Researcher: A tyrosine on a strand, with a phenylalanine close by, marks this site on the IrrE N-terminal-like domain-containing protein from Pyramidobacter.

The target sequence is: MSAEEDFVFPPPPRYIEPSILKEAAEWQGLDEFDALAKLEERVSLEVETARVPMSPDMWGFTYTNRELRRCRIHLNSRLPRFWQGFALFHEIHHLLHDSRGCYFWSQTNANMNAYEYQADQFAWAVLMREWGEGDGESEEFGK

The starting minibinder, of 71 residues, is: MEDLFEKVPNPTPEESVEKIAEIVIHAFENGEYEAAKHHLEILRKQVKFAGDRVEGAEEILKEAEEIVEGN

Computed backbone of the complex, before any changes:
């Protein structure tokens, strides 16, 4: 990756797991303030965000200080607003599963790719209320 | 806490290299080895992004790599 590359925005996935859709439903429509307040209640951490200009291929990351019970979600300030929201919910998903089961991911020994995939699906599910619609202009319409 | 969670305006790329490196080292020193490895990759990307705009960025990265990955 190089710092000079533009962002690459993926298309929505064609399928999101039903369990992730169910989990995402309660987060749909929340602005950032309400989402963070809900997160803090769920994970019992003081959560704050920071906007940082980052490499185009790095959309966000999170660090949790367990001793202080605080965490900071870092979001790439160069992203368009929609994609900053995507990065936010991607990181929220990590924190939700970390707080309820920080021990889940360490106990299951699931690889990072699996967690990233699920976090991406969650962010899509939260932000795309009309999931599965597509653009409706498929060149084939091969139903 | 003052080092990691200090309230500042959105940091510059230069400030972010130093802050991310602090996160890497702090995580490692606290036995959070997976977190340290994760943030080391973040540091690599940020150093590449910052380029020569951050004096000493490569030395910062090299030190963090030595701490987390060993020799």
């Amino acid at each position: 990756m190089s710092a000079e590359e533009d962002f690459v925005f993926p298309p929505p996935p064609r399928y999101i797991e039903p369990s992730i859709l169910k989990e995402a439903a309660e987060w749909q429509g929340l602005d950032e303030f309400d989402a963070l307040a809900k997160l803090e209640e769920r994970v019992s951490l003081e959560v704050e965000t920071a906007r940082v200009p980052m490499s185009p291929d790095m959309w966000g990351f999170t660090y949790t200080n367990r001793e202080l019970r605080r965490c900071r979600i870092h979001l790439n300030s160069r992203l368009p607003r929609f994609w900053q929201g995507f990065a936010l919910f991607h990181e929220i998903h990590h924190l939700l599963h970390d707080s309820r089961g920080c021990y889940f991911w360490s106990q299951t020994n699931a690889n990072m790719n699996a967690y990233e995939y699920q976090a991406d699906q969650f962010a899509w599910a939260v932000l795309m209320r009309e999931w599965g619609e597509g653009d409706g202009e498929s060149e084939e319409f091969g139903k | 806490m003052e080092d990691l969670f200090e309230k500042v305006p959105n940091p510059t790329p230069e400030e972010s290299v130093e802050k991310i490196a602090e996160i890497v080292i702090h995580a490692f020193e606290n036995g959070e080895y997976e977190a340290a490895k994760h943030h080391l990759e973040i540091l690599r990307k940020q150093v590449k992004f910052a380029g020569d705009r951050v004096e000493g960025a490569e030395e910062i990265l090299k030190e963090a790599e030595e701490i987390v990955e060993g020799n």

How are its variants judged?

Modeller: Each is compared with the incumbent, the best design so far. All structures and effects on binding are computed, not measured.

Researcher: Is the binder variant M1->R/N10->R an improvement on the start?

Modeller: No, it is a predicted step backward. Binder loop residue M1 rests on target L68, and N10 hydrogen-bonds to the backbone of target R51. The variant has no reliable pose, but added positive charge may suit this arginine-rich surface poorly.

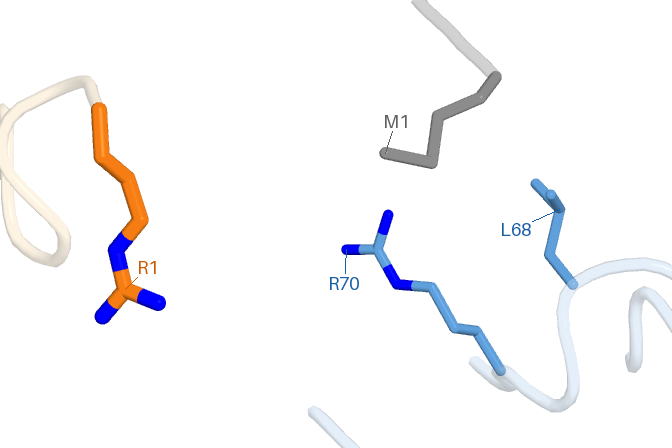
M1->R laid onto the earlier pose near target L68 and R70, with the old side chain gray, the new one orange and target residues blue. These views use one predicted model apiece and draw its polar contacts as dashes; the description keeps to bonds found in a majority of the models.

Researcher: Does Q46->I/F49->V enhance binding?

Modeller: No, it reduces predicted binding. On the binder's second helix, Q46 hydrogen-bonds to the backbone of target P53, while F49 covers target P53, M54, S55 and R78. Isoleucine cannot make that side-chain bond, and valine probably covers less of the loop.

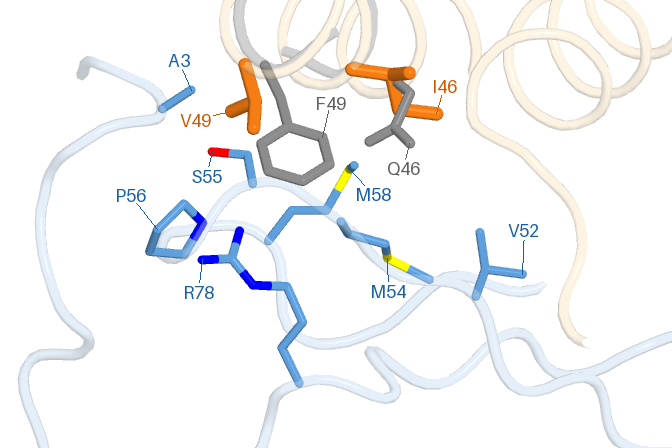
Q46->I/F49->V on the earlier pose, near target M54, S55, M58 and R78.

Researcher: True or false: M1->F/E32->R/H38->R costs some binding.

Modeller: True, modelled binding falls. Binder E32, in a loop, only grazes target R66, as second-helix H38 does target F61. Repulsion from R66 is conceivable, but the variant's placement is too uncertain to tell.

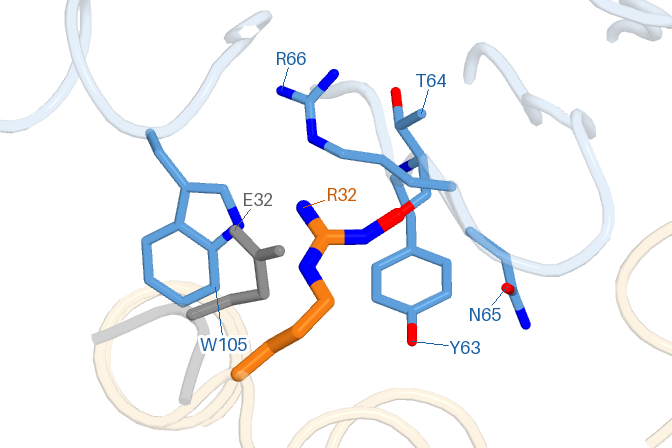
E32->R near target N65, R66 and W105.

Researcher: With I42->V/K48->S/F49->M, would the binder hold on more firmly?

Modeller: No, less firmly, by prediction. Binder I42 lies against target M58 and F61, whereas K48 has no lasting partner. Shortening I42 and removing the F49 ring may thin the second helix's hydrophobic face.

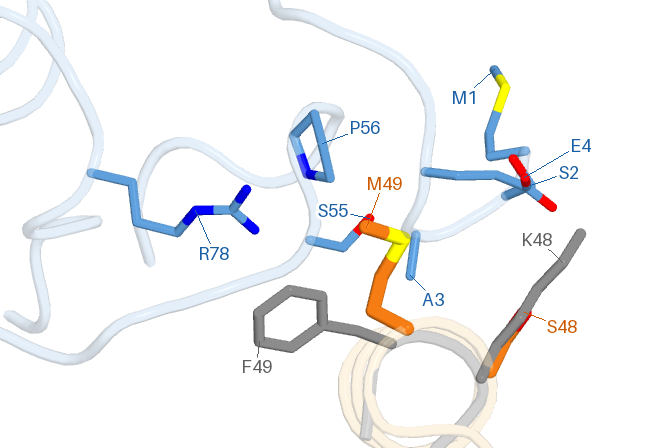
K48->S/F49->M on the earlier pose, near target S55, P56 and R78.

Researcher: Which binds more tightly, M1->L/I42->L or the incumbent?

Modeller: The incumbent is expected to. Both binder positions stay hydrophobic, so shape may matter, either at target L68 or against target M58 and F61. No dependable pose emerges to settle it.

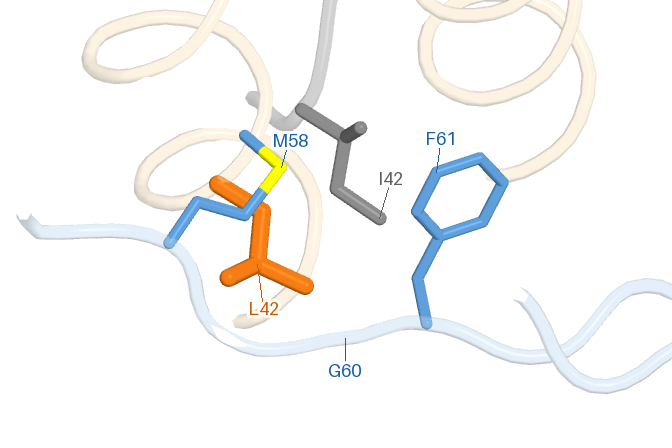
I42->L beside target M58, G60 and F61.

Researcher: Does E6->Y/I23->Q/F49->S improve on the incumbent?

Modeller: No, the prediction is worse. Binder E6 has a backbone hydrogen bond with target R72, and I23, on the first helix, meets target Y63, the site's tyrosine. Polar replacements for I23 and F49 plausibly weaken two separate packing patches.

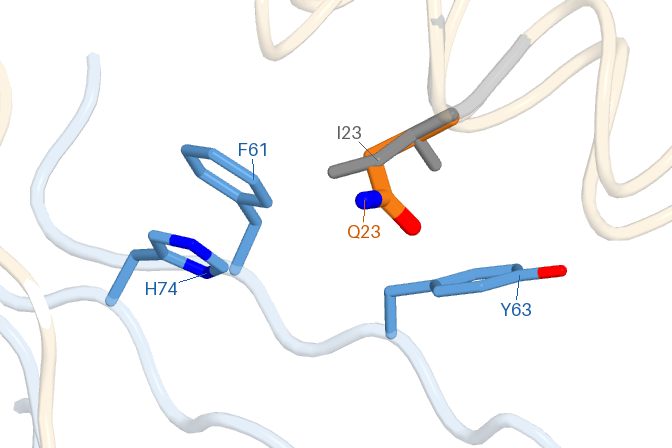
I23->Q on the earlier pose, near target F61, Y63 and H74.

Researcher: Is binding enhanced by F5->Q/F49->D?

Modeller: No, computed binding drops. F5, in the binder's opening loop, nestles among target Y63, N65, R70, C71 and R72. This step strips aromatic rings from both there and the second helix, and their effects cannot be separated.

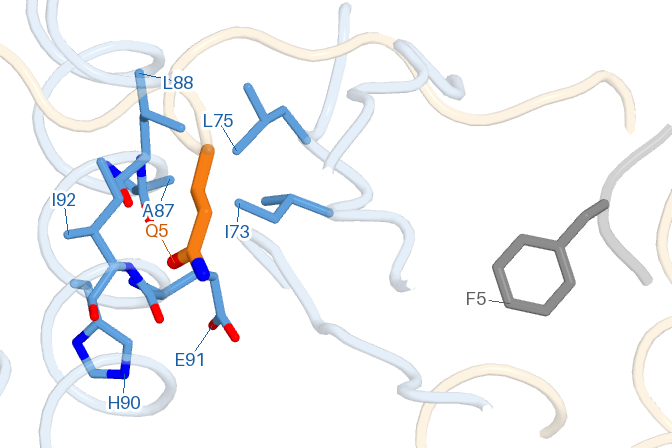
F5->Q on the earlier pose, with target I73, L75 and H90.

Researcher: True or false: L4->I/H26->N/A27->L gives up some binding.

Modeller: True, as modelled. Binder L4 has a backbone bond with target R72; on the first helix, H26 hydrogen-bonds to target Y63 and A27 sits against it. The fit around that ring may suffer, though the new contacts are unresolved.

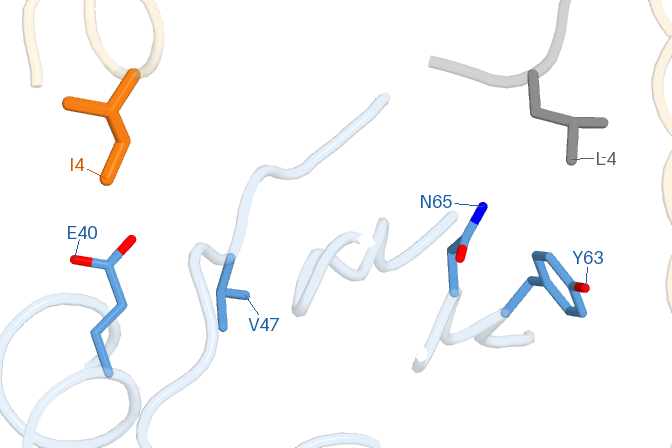
L4->I on the earlier pose, near target Y63 and N65.

Researcher: Between F5->M/N10->D/H26->E and the incumbent, which binds more tightly?

Modeller: Neither; their predictions look equivalent. The binder shifts: M5 has no stable contact, D10 leaves target R51, and backbone bonds with target R72 and T62 disappear. Perhaps in compensation, E26 lies against target Y63, hydrogen-bonds to N65 and forms a salt bridge with R72. The start remains the incumbent.

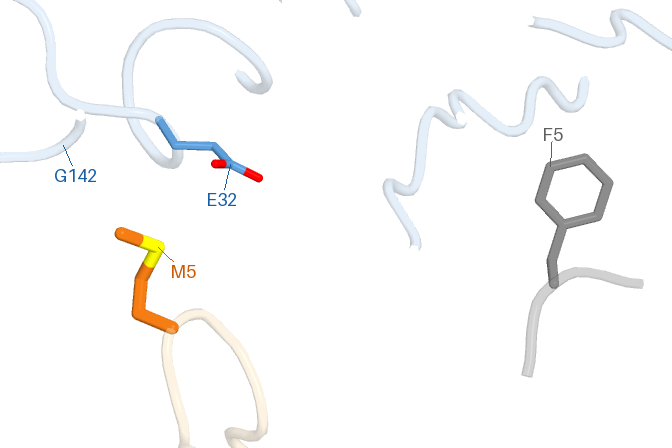
F5->M, with the old binder laid onto the new pose, and target E32 and G142.

Researcher: Is N10->D/I20->L/K45->E an improvement?

Modeller: No, it is a predicted setback. Binder I20, on the first helix, touches target F61, and K45, on the second, touches target M58. Leucine may fit differently, and glutamate may be repelled by nearby target D57.

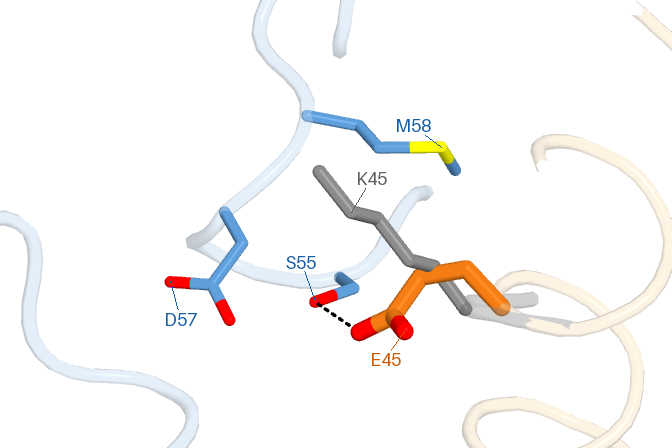
K45->E near target S55, D57 and M58.

Researcher: Does F5->K/N10->W/F49->E strengthen binding?

Modeller: No, expected binding weakens. Both binder phenylalanines become charged, and a bulky ring replaces the asparagine that bonds to target R51. Charges are costly to bury, which could explain the loss, but no trustworthy pose confirms it.

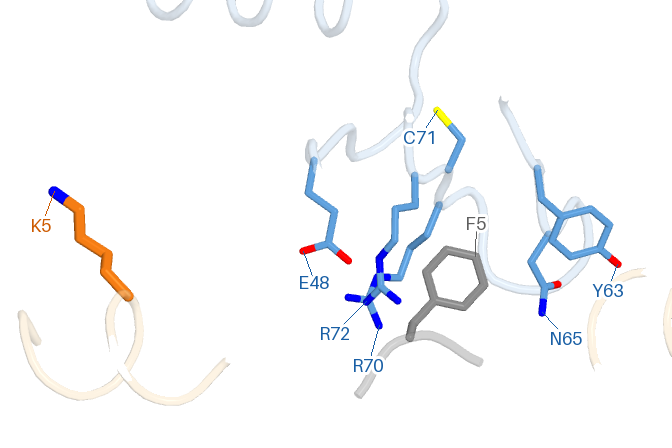
F5->K on the earlier pose, near target Y63, R70 and R72.

Researcher: Would L4->I/V8->Y/P13->L give a firmer hold?

Modeller: Yes, a far firmer one in the prediction, and it becomes the incumbent. Binder I4 keeps the backbone bond with target R72 and adds packing on Y63, while binder F5 reaches target L68. Y8 finds no regular partner, L13 on the first helix only brushes target P53, and F49 loses that proline. Better nonpolar packing by the opening loop may help, but no substitution is isolated.

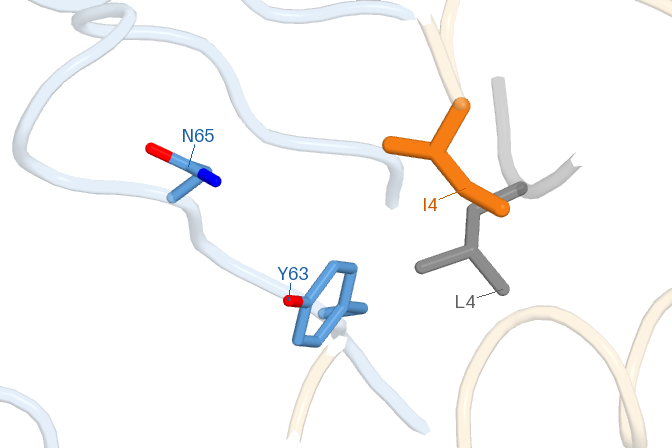
L4->I beside target Y63 and N65.

Researcher: Compare F5->T/Y8->Q with this new incumbent: which binds more tightly?

Modeller: Neither, by prediction, so the incumbent stays. T5 and Q8 make no persistent contact, and I4 loses its bond with target R72. However, binder H38 gains target C102, and K45 forms a salt bridge with target D57. The F5 ring thus seems dispensable here.

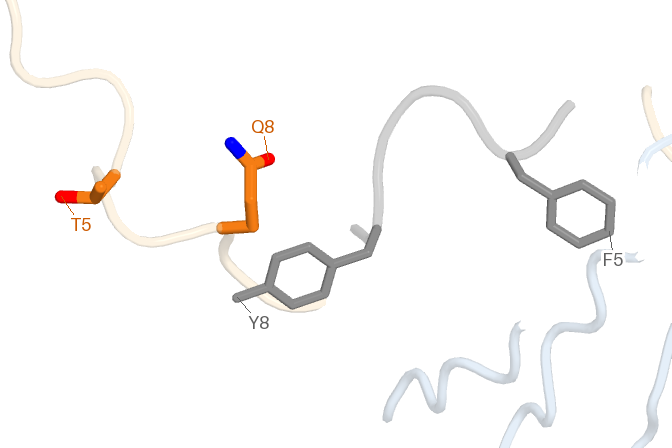
F5->T/Y8->Q, with the old binder laid onto the new pose and no target residue close enough to draw.

Researcher: Is P9->L/H38->L/Q46->V an advance?

Modeller: No, it is a large predicted step backward. Binder P9 has no settled contact, but in the incumbent H38 leans on target Y103 and F104, and Q46 bonds to the backbone of target P53 and S55. Valine lacks the amide for those bonds, one plausible cause.

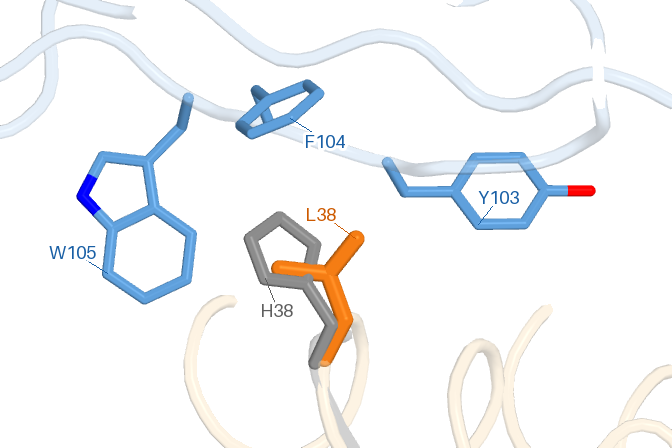
H38->L on the earlier pose, near target Y103, F104 and W105.

Researcher: Does F5->Y/F49->V enhance binding?

Modeller: No, it sharply reduces modelled binding, leaving no clear pose. Binder F49 spans target M54, S55, P56 and R78, probably too much for valine to cover. The added hydroxyl at binder position 5 could also fit poorly near target R70 and R72.

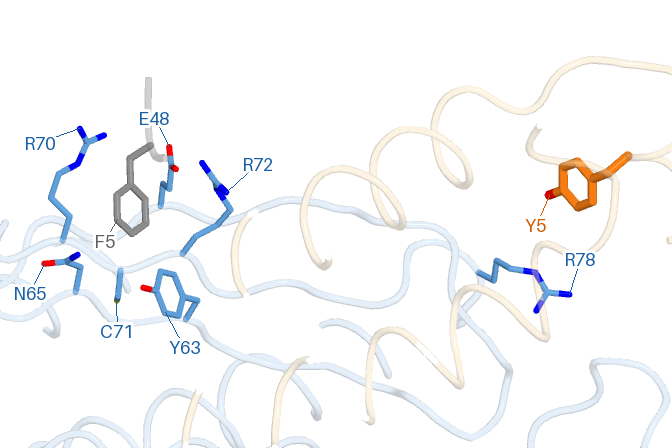
F5->Y on the earlier pose, near target Y63, N65, R70 and R72.

Researcher: True or false: F5->H/I23->W/I42->L costs binding.

Modeller: True, and the computed loss is large. Tryptophan may crowd target Y63, leucine changes the branching against target M58 and F61, and histidine makes the opening loop more polar. Which matters most is unclear.

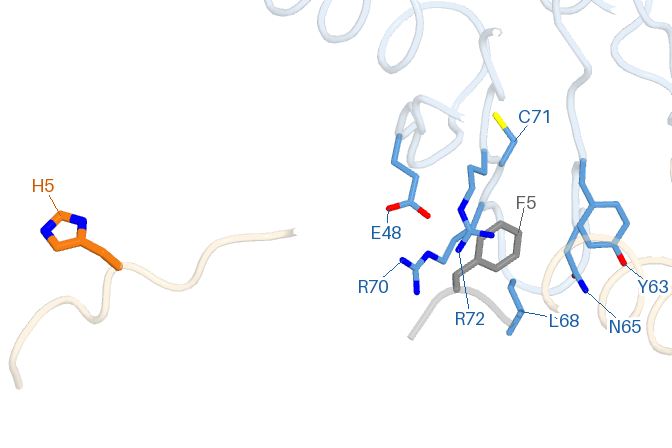
F5->H on the earlier pose, near target Y63, L68 and R72.

Researcher: With P11->Y/A27->Y, would the binder grip more firmly?

Modeller: Yes, it is predicted to, and both substitutions carry forward. Binder loop residue P11 touches only target V52; Y11 adds target A50 and H74, a hydrogen bond to R72 and a backbone pairing with R51, which binder P9 also gains. Binder Y27 keeps target Y63 and bonds to the backbone of T64, although binder H39 loses Y63. Either tyrosine's greater reach could be responsible.

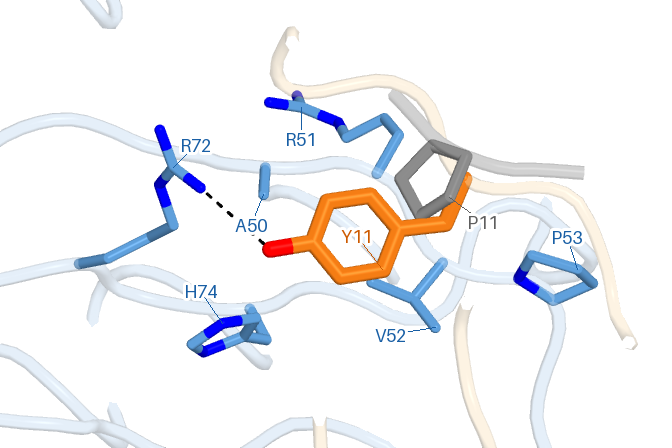
P11->Y near target A50, R51, V52, R72 and H74.

Researcher: Which binds more tightly, Y11->P/K19->M or the incumbent?

Modeller: The variant, by prediction, so it takes over. Restored P11 keeps only target V52, but first-helix M19 settles against target F61 and H74, where lysine has no steady contact. The pose shifts, and binder D3 gains hydrogen bonds to target Y63 and N65, while binder I4, P9 and H26 lose theirs. A flexible, nonpolar methionine plausibly suits those rings, though the reversal may contribute.

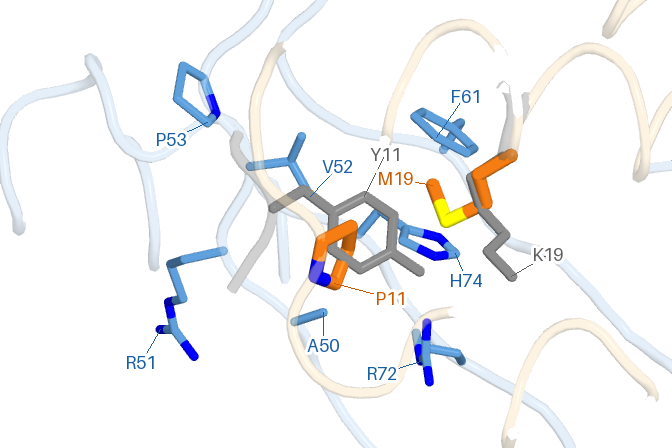
Y11->P/K19->M near target V52, F61 and H74.

Researcher: Is D3->K/I4->K an improvement?

Modeller: No, predicted binding declines. Binder K3 loses the aspartate's contacts with target Y63, N65 and L68, although K4 still touches Y63. Binder H26 regains its bond to that tyrosine, but F5 leaves target L68 and E6 loses its salt bridge with target R70. Positive charge probably sits poorly beside the target's arginines.

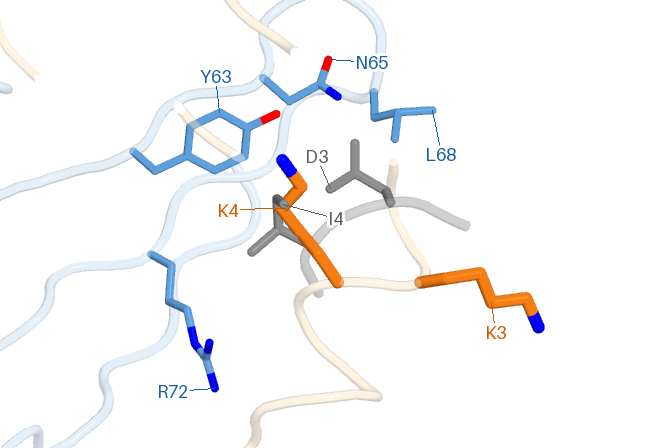
D3->K/I4->K near target Y63, N65, L68 and R72.

Researcher: Which design is best overall?

Modeller: The one carrying L4->I/V8->Y/P13->L/K19->M/A27->Y, predicted to bind far better than the start, with a confidently modelled interface.

Its sequence is: MEDIFEKYPNPTLEESVEMIAEIVIHYFENGEYEAAKHHLEILRKQVKFAGDRVEGAEEILKEAEEIVEGN

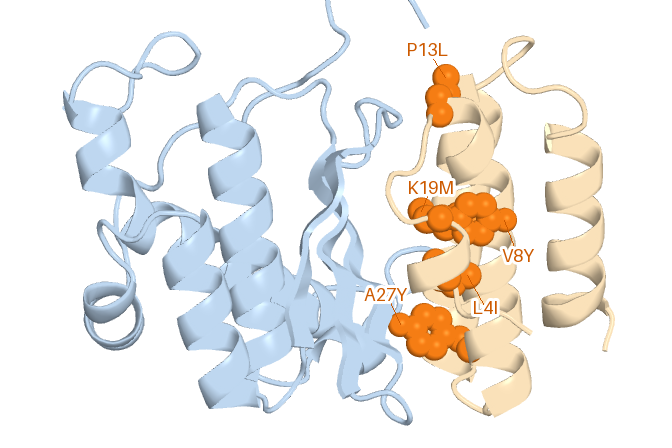
The final complex, with the target pale blue, the binder pale orange and side chains that differ from the start as orange spheres.

Researcher: What does this target want from a binder?

Modeller: The predictions favor surrounding target Y63 with nonpolar and ring-bearing side chains, here binder I4, F5, I23, H26 and Y27, although F5 can be lost when other contacts form. They favor acidic residues at binder positions 3 and 6, bonding to target Y63, N65 and R70, and hydrophobic M19, I20 and I42 against target F61. On the second helix, they favor polar H39 and Q46 for bonds to the target backbone, and an aromatic F49 against the target's M54 to P56 loop stretch.

They disfavor added positive charge in the opening loop, smaller or charged replacements for F49, aliphatic residues at 46, and reshaping I23 or I42. Since every step combines substitutions, these preferences for individual positions remain inferences.